Student: Which surface does this minibinder cover? Its target is an IclR-ED domain-containing protein from a Chloroflexota bacterium.

Target: MPSPQVVRLFTVVGNRTPLHATGAGKALLANLPPARRDALLERLDLRGYTAHTIVDRGVLRRTLDEVREKGYALDDEEYDEGVRCVAVAVIAASGRDSANAAPVAALSISAPANRLSRQRCAELAPVLRRAAAELAEALRDQAGAPS

Starting binder: DDDGIELEAVTARGRFRVRAMVLDEEDGTARLFSEDDVRAMTGDEQWRRAIELARSLLPAVAEILVARDEREAQ

Structure prediction before any mutation:
Amino acid sequence: MPSPQVVRLFTVVGNRTPLHATGAGKALLANLPPARRDALLERLDLRGYTAHTIVDRGVLRRTLDEVREKGYALDDEEYDEGVRCVAVAVIAASGRDSANAAPVAALSISAPANRLSRQRCAELAPVLRRAAAELAEALRDQAGAPS
Amino acid sequence: DDDGIELEAVTARGRFRVRAMVLDEEDGTARLFSEDDVRAMTGDEQWRRAIELARSLLPAVAEILVARDEREAQ
């Protein structure tokens, strides 16, 4: 079986993306404590980027509930037509501190929609969750170092 | 200094991108997870380790993608 070669890319930032229209954004929103999620949702501008973008706050809230239940978020051509993304939250807080912690990140995979079906996204979700958990563990293991 | 983390996996079936994104709650946006974010949480040496751990999991992701394609082709 072929092994992937990973090319590390550092991209100069201008790369801010909308929370409501991307897989990573929805994974981050869904895993916020409910009060913080709801406060943020009230002030988001739900701009439509494609015909698939969720622009209704009620629909978005229900979608985020589903994301939390399923453990992954899907961007189904909602930000860019022809692009699909699957994302999961990275939760580094543990024990006493986890009750009100935001996710430290969301880990996402994106590809052309004709190369990454919805079914494949669902199959990738557990792999992404394991990667997110390992990343979170690595961050926690070193968080106790003196500053 | 504002560089973010983006990983690209190359497989027999093509390329896909793996990103770590961070919530900017004040702006209401997502941005790329950066070396400064890791430093703020854990320090400079953990940046490289966190990336290496994320990178080490890409073969499992690629294997899943390849396995489904082989099943579909048969």

Tutor: It covers exposed strands, nearby helices and arginine-bearing loops. Every structure and outcome here is computed by a prediction model, with nothing measured. I mark target residues as such; the rest are the binder's.

Student: What comes of R to T at position 13, A to L at position 30 and E to F at position 35?

Tutor: R13 and A30 make backbone hydrogen bonds to target R115 and T17 respectively; E35 has no steady partner. The step ranks worse than the start. No reliable pose emerges, so crowding by leucine is only a guess.

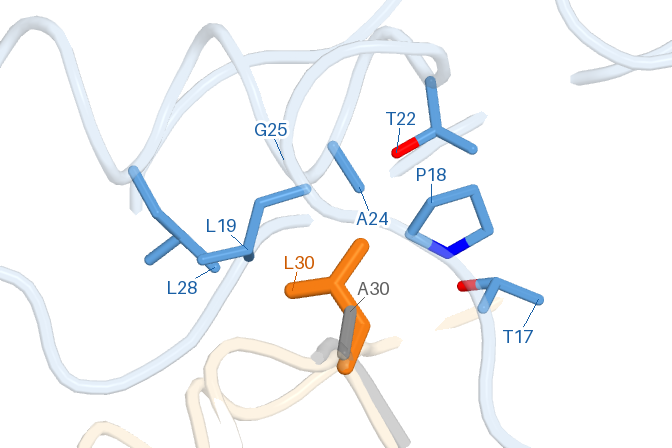
A to L at position 30, old side chain gray and new orange, with target T17, L19 and A24 in blue. The close-ups each come from a single predicted structure, whose polar contacts are dashed; the text goes by what most predictions agree on, which may be fewer bonds.

Student: And R to L at position 19, G to I at position 28 and W to I at position 47?

Tutor: R19 pairs backbones with target S108, G28 grazes target L19, L40 and L44, and W47 lacks a lasting contact. This design is less likely to bind, by the model. Its placement is uncertain; losing glycine or tryptophan might disturb the fold.

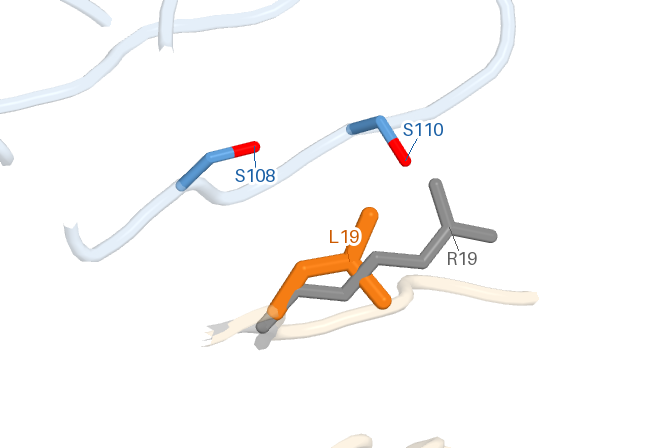
R to L at position 19, beside target S108 and S110.

Student: What about R to E at position 13, L to K at position 58 and R to Y at position 68?

Tutor: R13 bonds to target R115, L58 has no stable contact, and R68 rests on target R120. The changes are predicted to be tolerated, without gain, so the start remains the running best. K58 brushes target V7, and Y68 hydrogen-bonds to target R115 and R120. E13 keeps the backbone bond, which presumably needs no particular side chain.

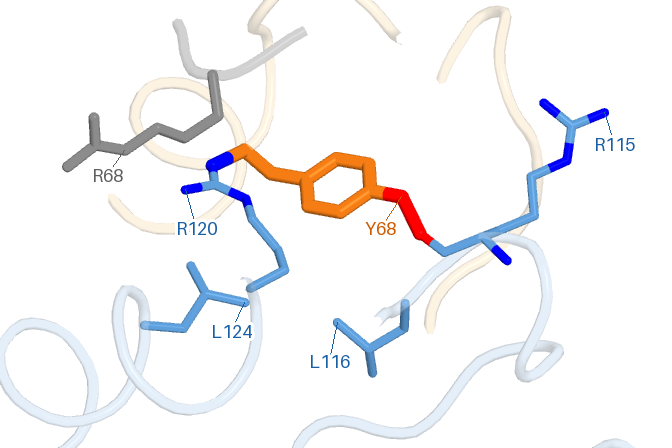
R to Y at position 68 near target R115 and R120, with the old binder overlaid on the new pose.

Student: How do E to N at position 25 and T to L at position 42 fare?

Tutor: E25 forms a salt bridge with target R36 and a backbone bond to target R43; T42 meets target Q142. The pair underperforms in silico. Without a trustworthy pose, the lost charge is just one possible cause.

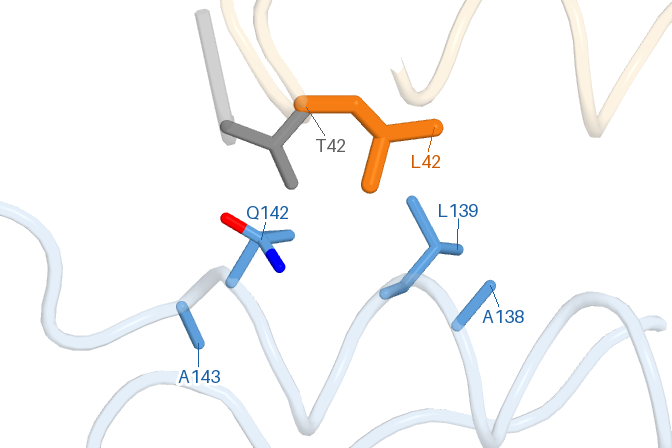
T to L at position 42, with target L139 and Q142.

Student: And M to F at position 21 with A to L at position 50?

Tutor: M21 lies against target A24 and pairs backbones with target A106; A50 hardly reaches target L135 and L139. This step is expected to enhance affinity and becomes the running best. F21 keeps both contacts, L50 settles against target L135, and I64 gains target E123. Either larger side chain may bury more nonpolar surface.

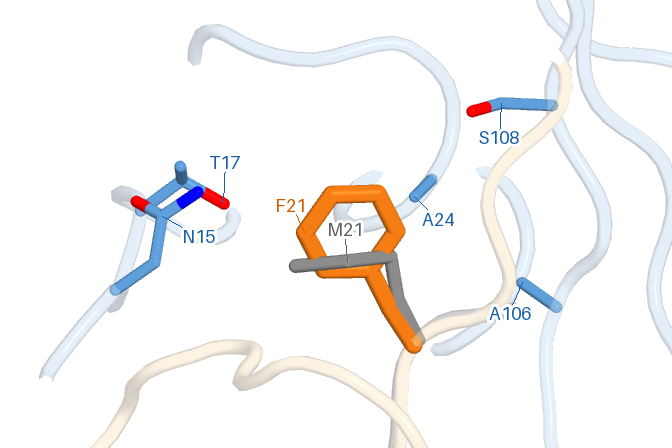
M to F at position 21, near target A24 and A106.

Student: What follows from L to T at position 50, L to I at position 53 and L to I at position 65?

Tutor: L50 touches target L135, L53 target E134 and L135, and L65 target L116. The design ranks far better and is carried forward. T50 retains its contact, I53 adds target A131, and I65 loosens. V38, R49 and L57 gain target L139, A138 and V127 respectively. The beta-branched residues may together seat the binder more snugly along that target helix.

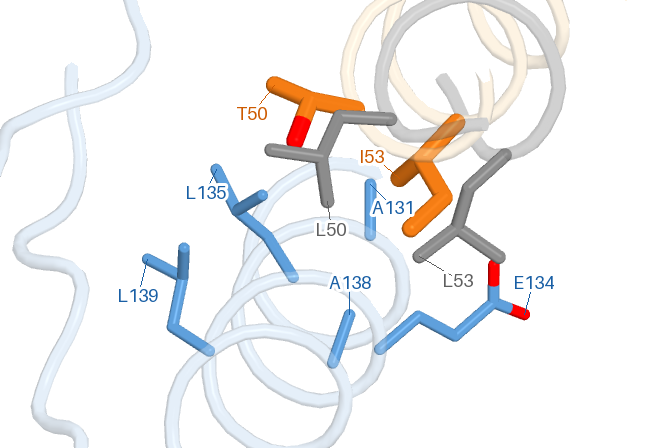
L to I at position 53 and L to T at position 50, facing target A131, E134 and L135.

Student: From there, T to V at position 42 and I to T at position 64?

Tutor: T42 now contacts target L139; I64 touches target L124 and makes a backbone bond to target R120. The step is predicted to be very damaging. V42 adds target Q142 and T64 shifts to target V127, while V38, R49 and T50 lose their packing, suggesting a disturbed helical fit.

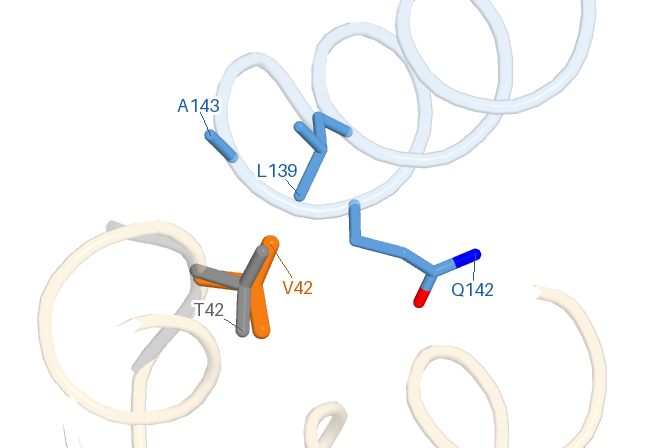
T to V at position 42, beside target L139, Q142 and A143.

Student: What of R to T at position 15, R to L at position 17 and E to R at position 26?

Tutor: R15 skims target A111 and P112; R17 and E26 make backbone bonds to target S110 and R43. The result ranks about level and is not kept. Those contacts persist, probably because the bonds use the main chain, and R19 adds a hydrogen bond to target S110.

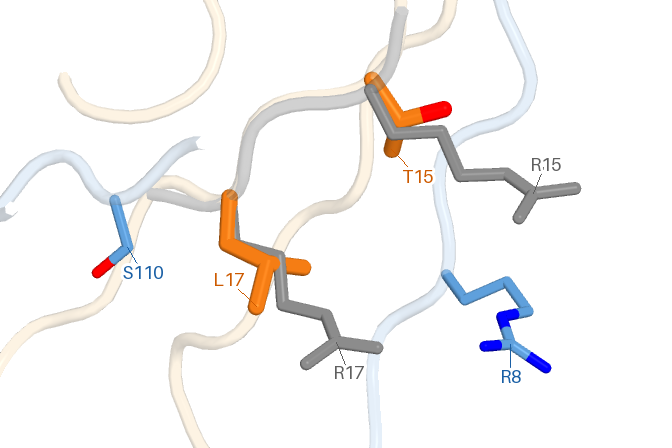
R to L at position 17 and R to T at position 15, with target R8 and S110.

Student: And E to R at position 8, R to L at position 17 and S to R at position 56?

Tutor: E8 lightly touches target V7, R8 and L9, R17 pairs with target S110, and S56 has no regular partner. This ranks far worse. Binder R8 pairs backbones with target R8, but R68 loses its backbone bond to target R120. Since L17 is tolerated in the previous step, the added arginines seem likelier causes.

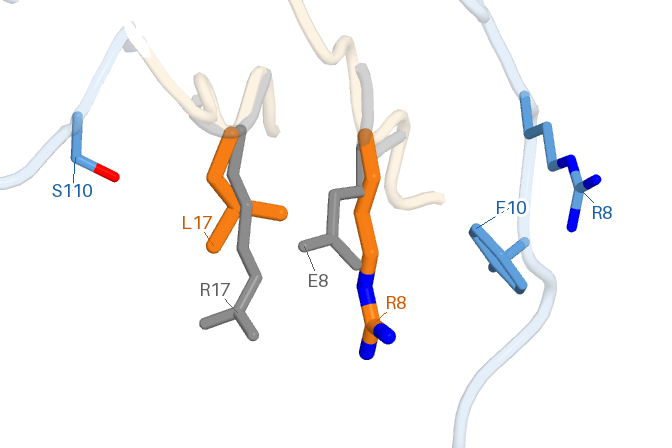
E to R at position 8 and R to L at position 17, near target R8, F10 and S110.

Student: How about V to M at position 10, T to Y at position 29 and E to Q at position 63?

Tutor: V10 grazes target P4, Q5 and V6, T29 hydrogen-bonds to target R16, and E63 holds no contact. The changes are expected to reduce affinity sharply. Y29 keeps the bond and lies against target R16, but D24 and D27 lose their salt bridges to it. The ring may displace that arginine.

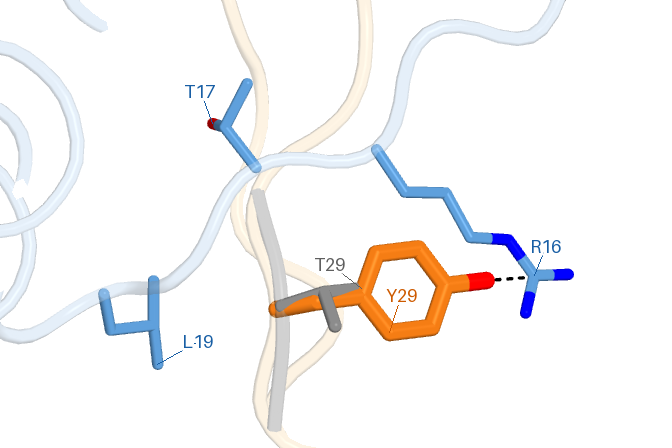
T to Y at position 29, with target R16, T17 and L19.

Student: What happens with M to Y at position 41, Q to S at position 46 and V to I at position 66?

Tutor: M41 nestles against target V104 and L139; Q46 brushes target A138 and Q142, and V66 target P2. By the model, binding is much less likely. I66 reaches target Q5, but Y41 and S46 have no steady contact. Perhaps flexible methionine fits where a rigid ring cannot.

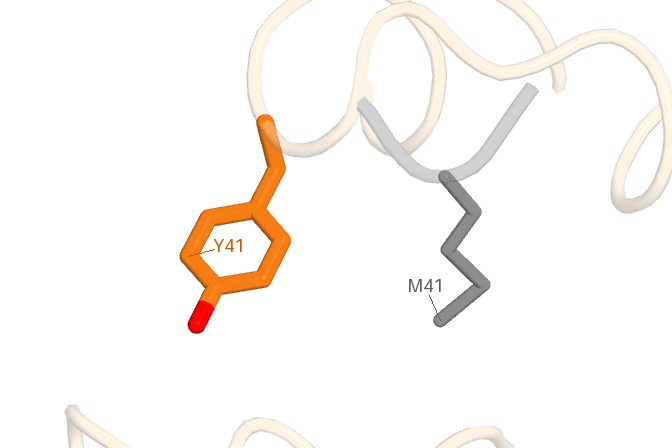
M to Y at position 41, with the old binder overlaid on the new pose and no target residue near enough to draw.

Student: And T to N at position 11, T to F at position 42 and D to E at position 69?

Tutor: T42 sits on target L139, while T11 and D69 just reach target P4 and R120. In silico, this underperforms badly. F42 adds target A143 and E69 bridges to target R115, yet V38 and M41 lose target L139. Phenylalanine plausibly pushes its neighbours away.

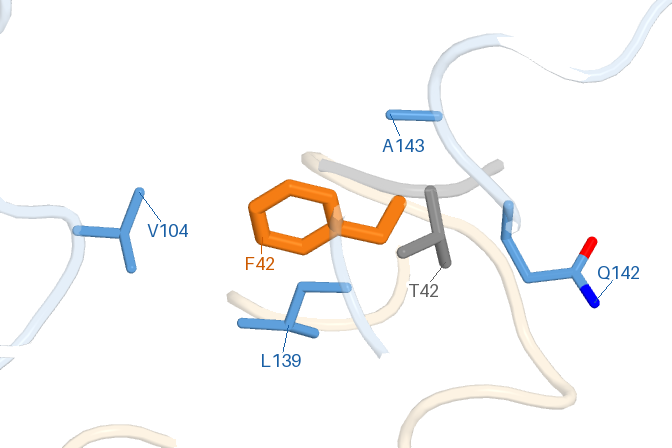
T to F at position 42, among target V104, L139 and A143.

Student: What about F to Y at position 16 with T to V at position 42?

Tutor: F16 skims target I109, S110 and A111; T42 touches target L139. The pair ranks far worse. Y16 packs more closely and V42 adds target Q142, but V38, R49 and T50 lose contacts as in the earlier valine step. That implicates valine, although it never appears alone.

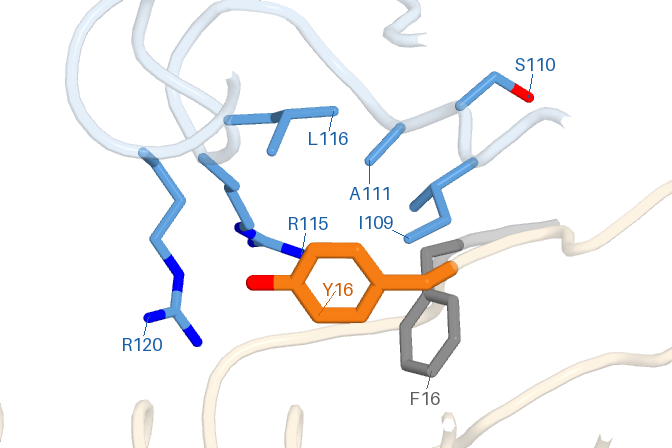
F to Y at position 16, beside target I109 and A111.

Student: Then F to M at position 21, D to T at position 27 and F to M at position 33?

Tutor: F21 contacts target A24 and A106, D27 bridges to target R16, and F33 covers target A105 and L139. The step is predicted to be damaging. M21 keeps its contacts, T27 offers only a hydrogen bond, and M33 loses target L139. Losing charge or aromatic bulk could each matter.

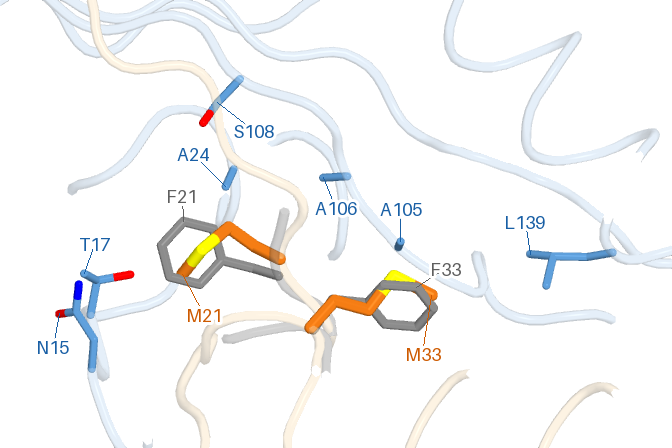
F to M at position 21 and at position 33, with target A24, A105 and L139.

Student: How do E to Y at position 6, E to T at position 26 and L to I at position 58 fare?

Tutor: E6 lies loosely along target L9 through V12 and N15, E26 bonds to target R43, and L58 touches target V7. The design ranks worse. T26 and I58 keep those contacts, and Y6 pairs backbones with target F10, but V38 and T42 lose target L139. Tighter strand pairing may come at the helix's expense.

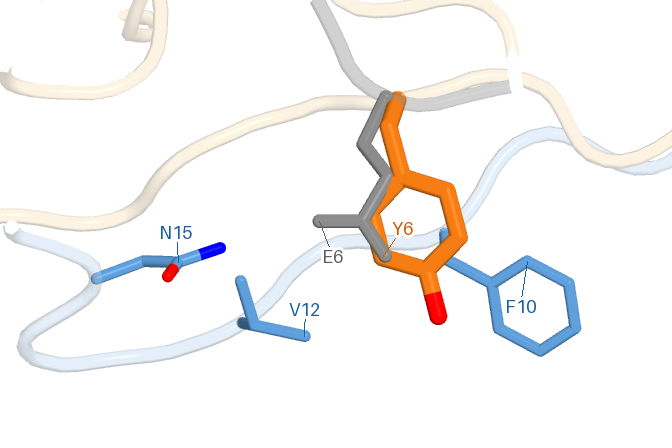
E to Y at position 6, near target F10, V12 and N15.

Student: And F to M at position 21, L to A at position 58 and I to L at position 65?

Tutor: F21 meets target A24 and A106, L58 meets target V7, and I65 grazes target R115 and L116. This is expected to reduce affinity greatly. M21 and A58 keep their partners and L65 sits closer to target L116, so the contacts do not explain the drop.

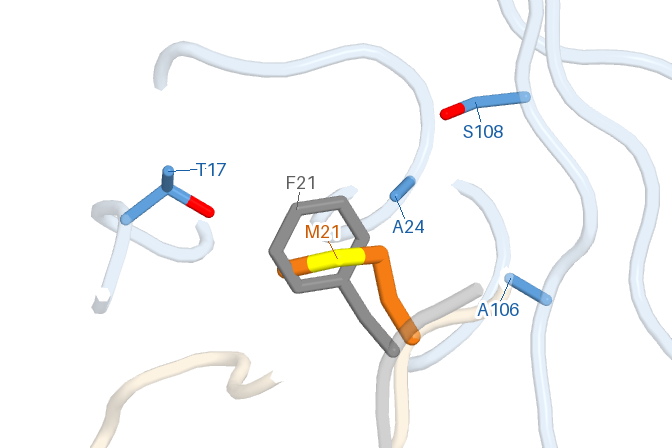
F to M at position 21, beside target T17, A24 and A106.

Student: Which design is best overall?

Tutor: The one carrying F21, T50, I53 and I65, which ranks far better than the start and has a confidently predicted interface.

Its sequence: DDDGIELEAVTARGRFRVRAFVLDEEDGTARLFSEDDVRAMTGDEQWRRTIEIARSLLPAVAEIIVARDEREAQ

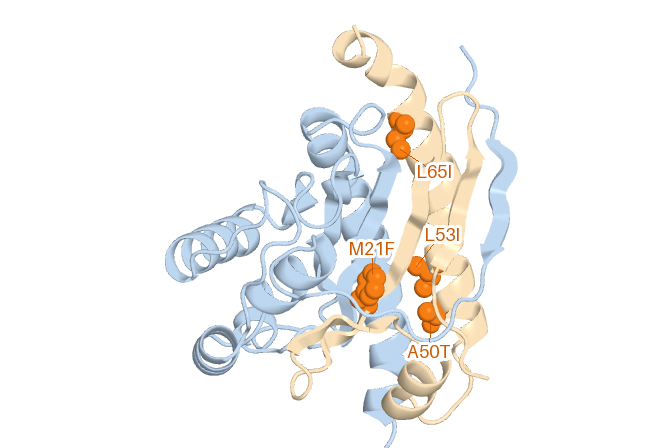
The whole complex, target pale blue and binder pale orange, with side chains that differ from the start as orange spheres.

Student: So what does this target want from a binder?

Tutor: The predictions favor backbone pairing from positions 17, 19 and 21 to target S110, S108 and A106, with an aromatic residue at 21 and nonpolar L23 against target L19, L28 and L32. They favor acids at 24 and 27 for target R16, and at 25 for target R36. Around target L139 they prefer hydrophobic F33, V38 and M41 with small T42, while T50, I53 and L57 follow the target helix from L135 to V127.

Changes come in groups, so individual preferences are inferences. Still, the predictions argue against rings at 29 and 41, nonpolar replacements at 42, and gaining contacts elsewhere at the cost of that helical packing.